The starting design was a 74-residue, three-helix minibinder that laid its second and third helices across the strands of a DUF4440 domain-containing protein from Cytophagia. Every structure and binding effect described here was predicted by computation, and none was measured.

Target sequence: MRIVYFLSALLLCHSALAQNNEQEAINKDVWNNFMQAYQDLDASLFNQIHTDDVMRLTLDNKRLLVGQDYKDRNLENFNRWNSQRLQQRIEFSFYDRIQKGNAAYEVGIYKLTRYQGGKARSFYGKFNVVLRKIKGIWKIQMDSDTNPNDSIGESDFQKGKILEY

Starting binder: DIEKLIKELEELIKKFKKENPKESKTFPKILSAIHEIWYAAIESGDEELVEKVTKEMLKIFIMLKDRFDKAKKQ

Computed backbone of the complex, before any changes:
Amino acid sequence: MRIVYFLSALLLCHSALAQNNEQEAINKDVWNNFMQAYQDLDASLFNQIHTDDVMRLTLDNKRLLVGQDYKDRNLENFNRWNSQRLQQRIEFSFYDRIQKGNAAYEVGIYKLTRYQGGKARSFYGKFNVVLRKIKGIWKIQMDSDTNPNDSIGESDFQKGKILEY
Amino acid sequence: DIEKLIKELEELIKKFKKENPKESKTFPKILSAIHEIWYAAIESGDEELVEKVTKEMLKIFIMLKDRFDKAKKQ
């Protein structure tokens, strides 16, 4: 092994470890808290994982909510779900996870399961999320999703890399 | 053609910002993040990822512009 090859292998190893650490940081800061907030119906935790000027786009309804307007809607929804004693769980399957410096772009399928009368019903969508690292903490800067004509389902969810909670 | 798609996205965003300055306050942060992601894709030689990200962002901003244009007609 030449010295140049050894140094190149060492640099590749450190780069792979650095990317894995940032993906784990995104999991901890954003996705684990997202799943926890949805399960616990915790609007404060859910709003915390978003930037102050987050953009939320529900493409099927052509709806845009920005910043506090989105966070106010989240409080209303989570409060309603609490009053209904809603039991739910959200899960994520990733197709693409790209991170550079303080920016990330992640694409995947969500699976939202709601339980009623001992039965479960799942809802799916394709998400595209832009994330920013702010003061050392990853946050959602943009969240868009779609499930056109209910064309996205369990088989699409199973194709990605499912995040273990 | 990836360069053409990027130009289309940038022109659409520029026009939207001019017409809707309050609603586009977050756009510089989104664009900055997308630019960093394009760099990552180019560095890895993944031109398909650049095209995919750009096409998805185009769909998003086309729908945004359409929504806001229709709201102004009312």

The middle of the interface was hydrophobic. Binder F27, I30, I34 and I37 ran along helix 2 over target M55, M142, V130 and Y105, while I60, M63 and L64 on helix 3 covered target L57 and L59. Around them, binder K29, E43, K52, E56 and D66 formed salt bridges with target D53, K100, D96, K126 and K62, respectively. All substitutions below are in the binder, and each mutant was compared with the parent sequence, meaning the best design up to that point.

K29R+I37V+V53A+E56N was a probable impairment. In the parent sequence, K29 and E56 had paired with target D53 and K126, I37 had rested on target I98, A104 and Y105, and V53 had also met that tyrosine. The mutant could not be placed on the target with confidence. Trimming two hydrophobic side chains while removing an acid may have cost too much, but the four effects could not be separated.

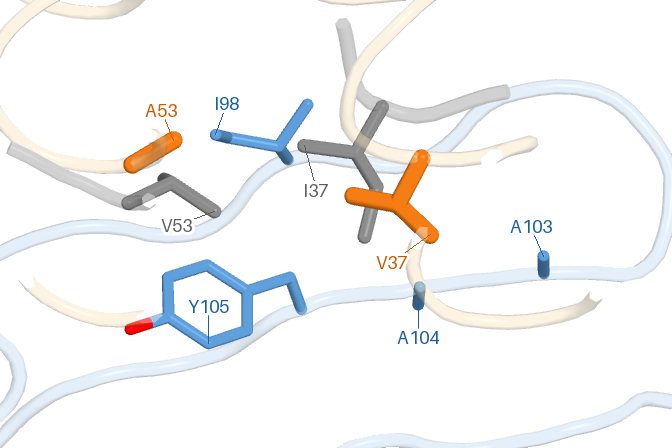
I37V and V53A near target I98, A103, A104 and Y105, with old side chains in gray, new ones in orange and target residues in blue. Dashes in these pictures mark polar contacts in a single prediction; the text follows the consensus of the predictions, so the two can differ.

Predicted affinity decreased with K29W+A33M. Binder A33 had only grazed target A103, V130 and R132, and there was no reliable model of where the methionine went. Tryptophan could not reproduce the K29 salt bridge to target D53, which is one possible explanation. The substitutions were not kept.

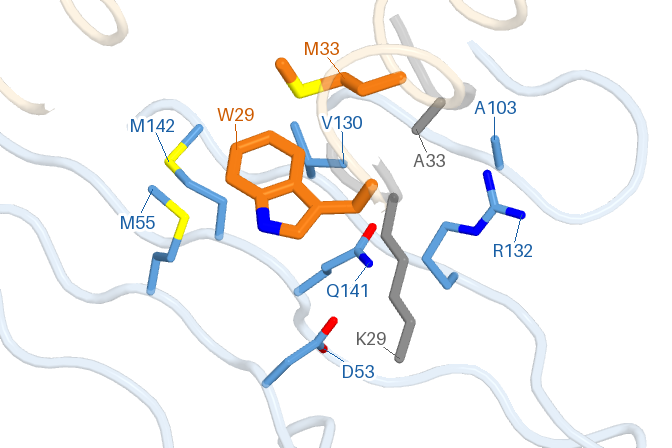
K29W and A33M with target D53, A103, V130, R132 and Q141.

I30V+K52N looked like a better binder than the parent sequence in the prediction. Valine still reached target M55 and M142, while N52 gave up the salt bridge to target D96 and found no steady partner. Binder L49 now met D96, and E56 and I60 picked up target N128 and M142, suggesting that helix 3 had settled a little differently. Both substitutions were carried forward.

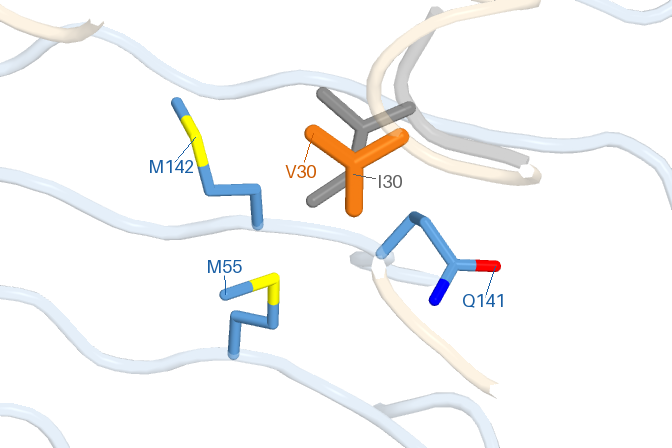
I30V with target M55, Q141 and M142.

For A41D, the computed result was a large loss in binding. The alanine on helix 2 had just brushed target I98, and the aspartate mutant had no dependable bound arrangement. A carboxylate beside an isoleucine would probably shed water without gaining a polar partner.

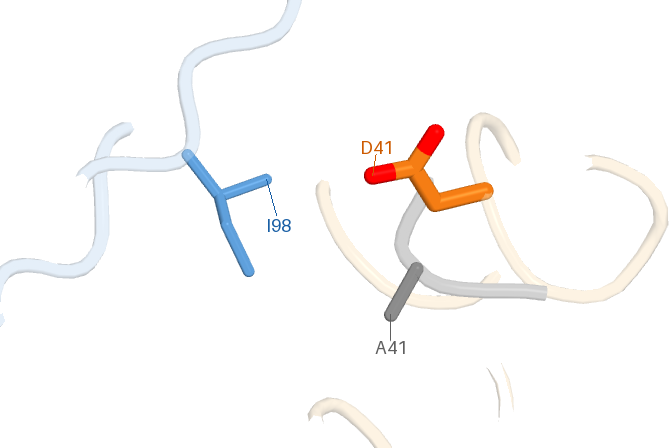
A41D beside target I98, with the mutant laid onto the earlier design's pose.

T26K was a likely setback. The threonine, early in helix 2, had hydrogen-bonded to the backbone of target D53 and nestled against D53, M55 and V66. Lysine made only glancing contact with D53 and V66, and the bridge from binder K22 to target D69 disappeared too. A positive charge near an aspartate sounds attractive, but this spot seemed to suit a short hydrogen-bonding side chain better.

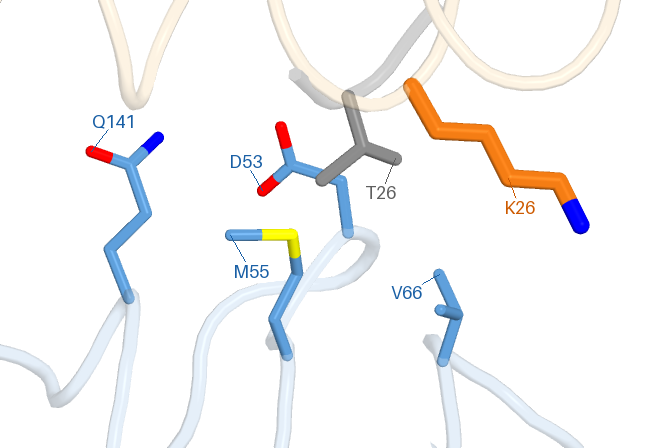
T26K with target D53, M55, V66 and Q141.

Modelled affinity fell sharply for T26K+K29Y+I60H+M63Y, and no trustworthy complex emerged. Besides repeating T26K, it removed the lysine paired with target D53. It also put polar rings where I60 had touched target N128 and M142 and where M63 had touched target L57, L59 and K62. Any of these could have contributed.

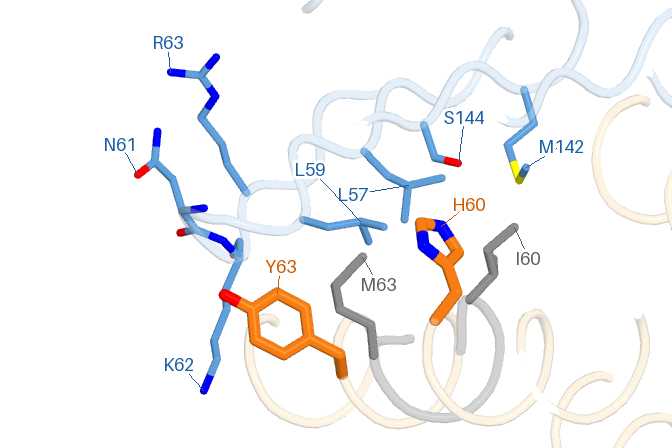
I60H and M63Y near target L57, L59, K62 and M142, with the mutant laid onto the earlier design's pose.

A33L was predicted to bind far better than the parent sequence. Where alanine had hardly reached target A103, V130 and R132, leucine packed against all three and Q141 as well. It apparently filled an empty space under helix 2, lined partly by the carbon stems of polar side chains. Binder D66 also bridged to target K62, although K29 now sat near the like charge of target R132. This became the parent sequence.

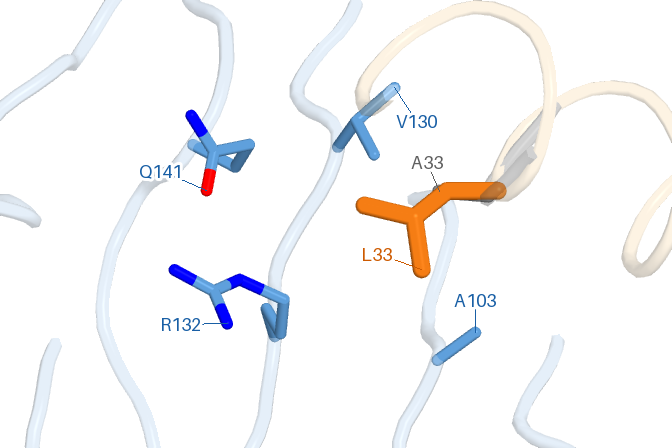
A33L with target A103, V130, R132 and Q141.

With W38A, the calculations gave a large drop in binding. Neither tryptophan nor alanine contacted the target steadily, yet binder I34 lost target V130, and I37 lost target I98 and A103. The tryptophan probably supported the binder's own structure and so held its helix 2 neighbours in position.

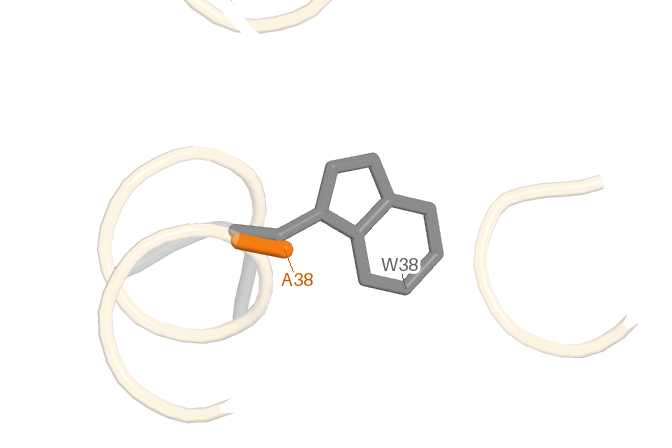
W38A, with no target residue close enough to be drawn.

T26N+L33Y+I60M+R67Y was a probable severe impairment. T26 had hydrogen-bonded to target D53 and Q141, L33 had occupied the space by target V130, and I60 had lain on target L57 and M142. R67 had only skimmed target L64. Tyrosine may have been too big for position 33, but without a credible bound model that remained a guess.

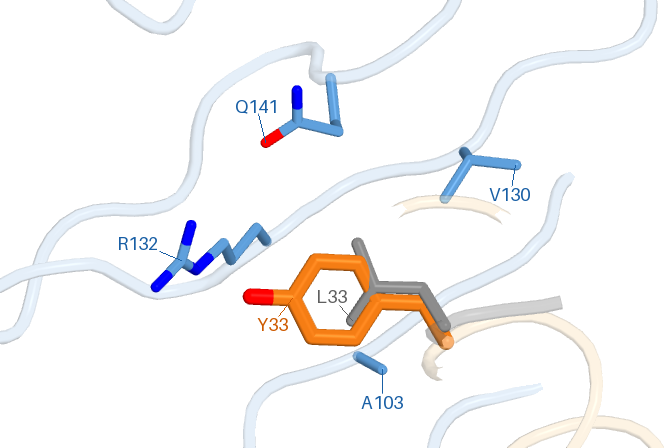
L33Y with target A103, V130, R132 and Q141.

Expected affinity dropped steeply with F27T+V30T+E56K+R67H, and its placement was again uncertain. Two hydroxyl-bearing side chains replaced the hydrophobic cover on target M55, and V30 had covered target M142 too. Lysine replaced a glutamate that had hydrogen-bonded to target N128 and S144, putting a positive charge near target K126. Both changes looked chemically unfavorable, whereas R67 had had little contact to lose.

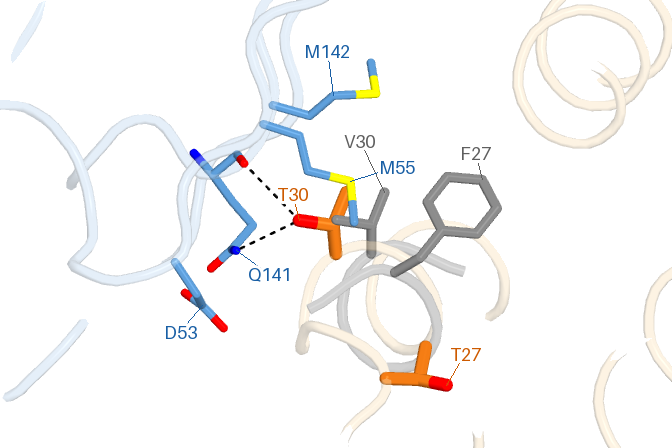
V30T and F27T with target D53, M55, Q141 and M142.

I34M+V50I+M63V+D69E came out as a better predicted binder than the parent sequence. M34 stayed on target V130, and V63 kept target L59 and K62 while letting go of L57. Binder positions 50 and 69 had no steady target contact before or after. Elsewhere, binder E56 gained packing on target V107, and D66 on target K62. No single substitution could be credited, and all four were retained.

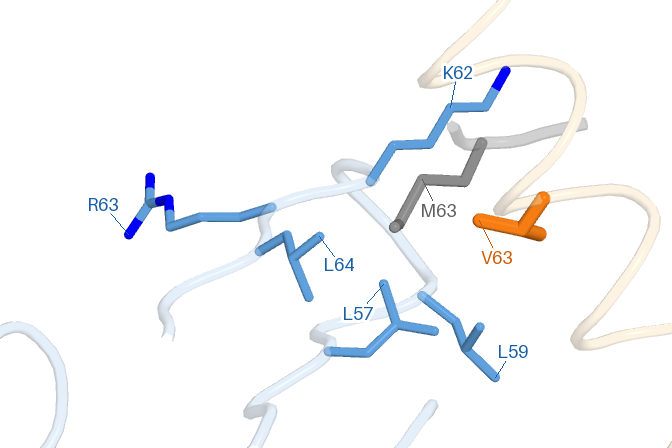
M63V with target L57, L59, K62 and L64.

For E23R+L33F+R67Q, modelled binding was far below that of the parent sequence. R23 lost the glutamate's contacts with target L64 and V66, and F33 kept target A103 and R132 but lost V130 and Q141. Q67 gained a hydrogen bond to the backbone of target K62 and packing on target L64, but binder K22, V53 and E56 each lost a contact. The rigid ring may have fitted less well than leucine, though the arginine could also have been responsible.

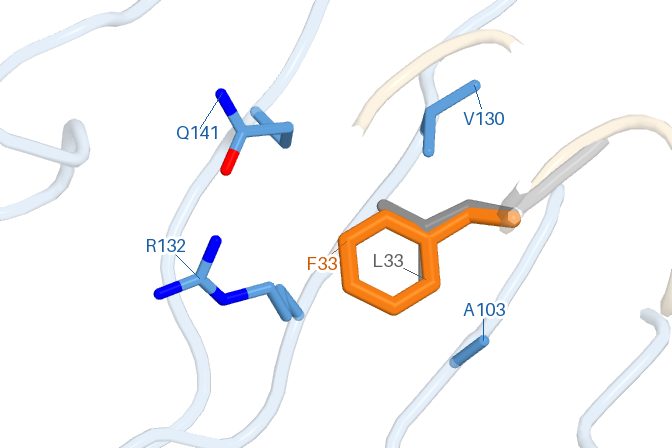
L33F with target A103, V130, R132 and Q141.

F16L+F27I+E56D was a probable improvement. I27 covered target M55 as phenylalanine had. The shorter D56 kept the salt bridge to target K126 and packing on N128, but lost V107 and the hydrogen bond to N128. Position 16, on helix 1, stayed clear of the target. Binder L64 and F68 gained target M55 and L64, respectively, and binder K59 no longer sat close to the like-charged target K126. Those shifts may have helped, and the three substitutions went forward together.

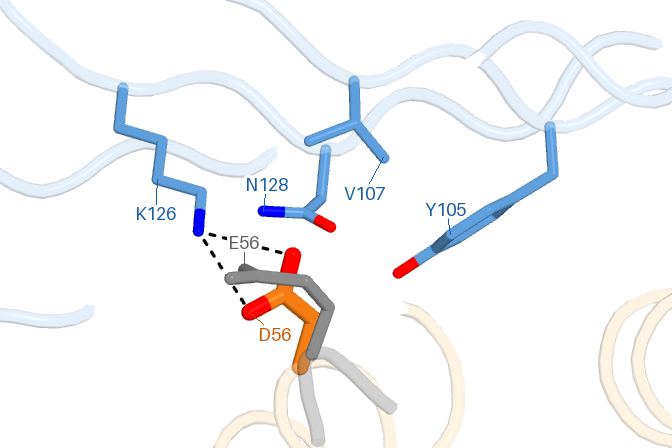
E56D with target Y105, V107, K126 and N128.

Predicted affinity was maintained with L58G. This helix 3 position made no steady target contact with either residue, which may explain the indifference. Glycine generally destabilizes helices, but no clear penalty showed here. The parent sequence kept its leucine.

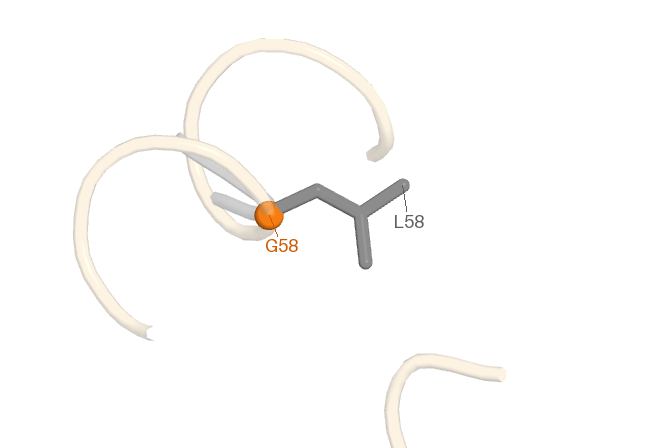
L58G, with no target residue near enough to show.

Y39E looked like neither a better nor a worse binder in the model. Neither residue engaged the target consistently, so this helix 2 position seemed free to exchange a ring for a charge, unlike the adjacent W38. The substitution was not adopted.

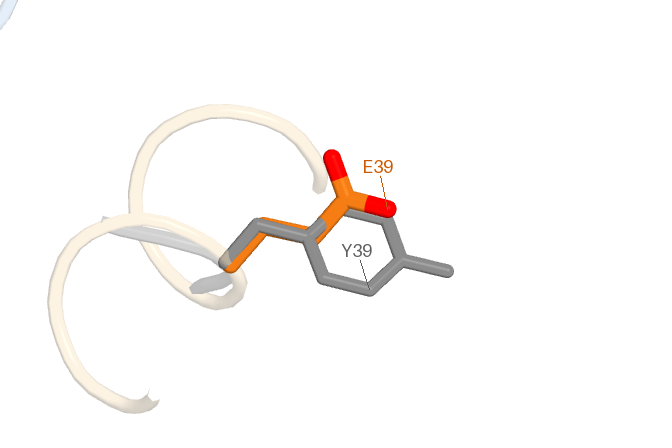
Y39E, with no target residue in drawing range.

For D66E, the computed result was parity with the parent sequence. Both acids leaned on target K62 and formed a salt bridge with it, the flexible lysine presumably accommodating the extra methylene. Binder L33 lost its contact with target Q141 at no evident cost. Aspartate stayed.

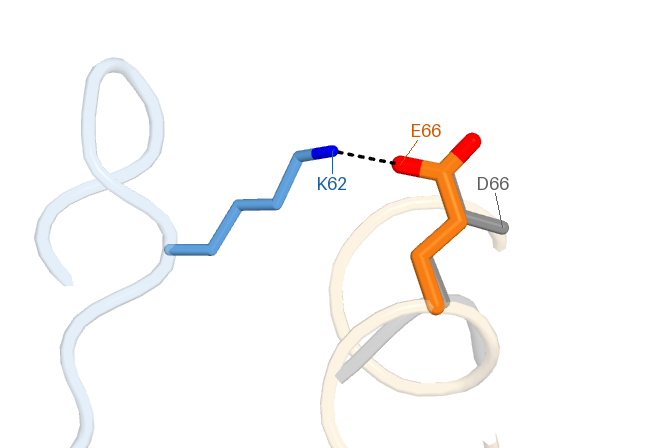
D66E with target K62.

K29I+I60W was a likely major impairment. I29 touched target Q141 and removed the like-charge pairing with R132, but gave up the salt bridge to D53. W60 kept isoleucine's contacts with target L59, N128 and M142, added L57, Y105 and V130, and hydrogen-bonded to S144. Meanwhile, binder D56, M57 and L64 lost packing on target N128, Y105 and L57, despite some gains elsewhere. Either the missing bridge or crowding by the indole could have outweighed the added contacts.

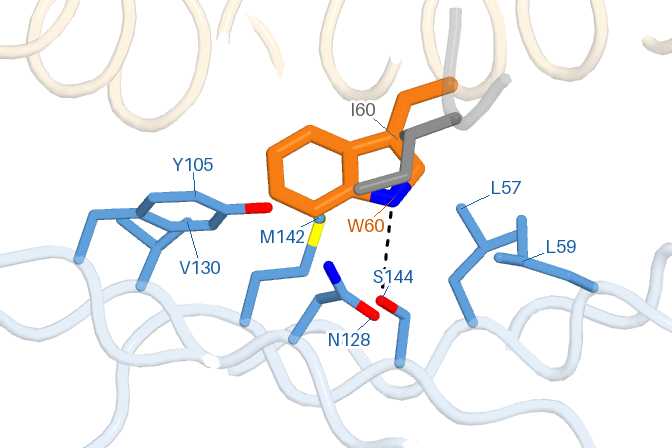
I60W with target L57, L59, Y105, N128, V130, M142 and S144.

Computed affinity decreased greatly for I13R+A41V. Valine pressed on target I98, which alanine had only brushed, while binder E23 and F68 lost target V66 and L64. Position 13 on helix 1 had no steady target contact either way, so arginine may have disturbed the binder's own packing. Alternatively, position 41 may have had room for little beyond alanine, which would also fit A41D.

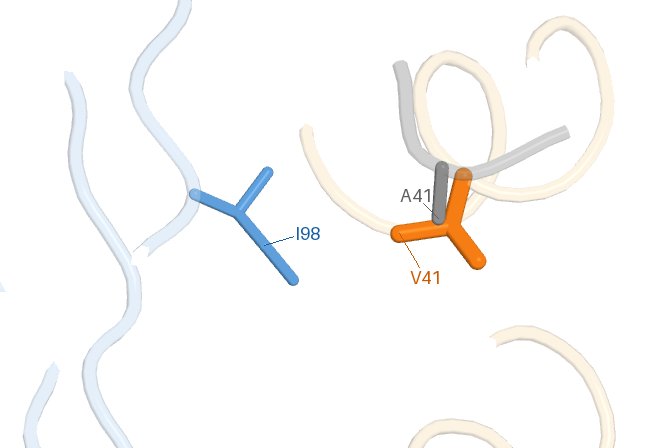
A41V with target I98.

D1N was predicted to bind about as well as the parent sequence. The binder's N-terminal residue had no lasting target contact as acid or amide. Binder R67 gained a hydrogen bond to the backbone of target K62, with no apparent benefit, and the substitution was left out.

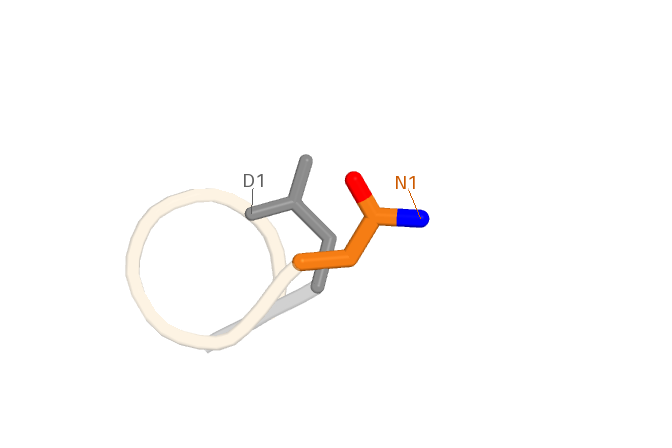
D1N, with no target residue close enough to appear.

The best design overall was therefore F16L+F27I+I30V+A33L+I34M+V50I+K52N+E56D+M63V+D69E. It had a confidently modelled interface and was predicted to bind far better than the starting design.

Final binder: DIEKLIKELEELIKKLKKENPKESKTIPKVLSLMHEIWYAAIESGDEELIENVTKDMLKIFIVLKDRFEKAKKQ

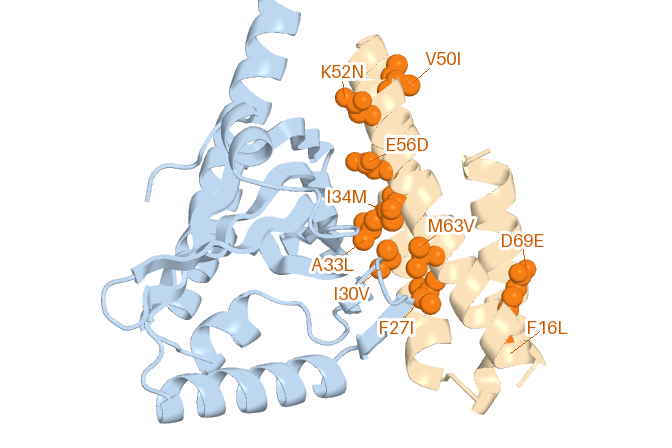
The final complex, with the target in pale blue, the binder in pale orange and side chains that differ from the start as orange spheres.

For this target, the predictions favored moderately sized, nonaromatic hydrophobic side chains across the strands. On binder helix 2, that meant I27 and V30 over target M55 and M142, M34 on target V130, and I37 on target I98 and Y105. The clearest single gain was leucine at 33, among target V130, R132 and Q141. On helix 3, binder M57 met target Y105, while I60, V63 and L64 covered target L57, L59 and M142.

At the edges, the favored design kept a short polar T26 and a positive K29 by target D53, with K22 facing target D69. Acids at binder 43, 56 and 66 answered target K100, K126 and K62, and either acid served at 66. The bridge to target D96 appeared dispensable.

The predictions argued against lysine at binder 26, aspartate at 41 and stripping W38 to alanine, even though that tryptophan made no steady target contact. They also disfavored aromatic rings at 33 or 60, replacing K29, threonines over target M55 and losing the acid at 56, though that evidence came only from mutants with several substitutions.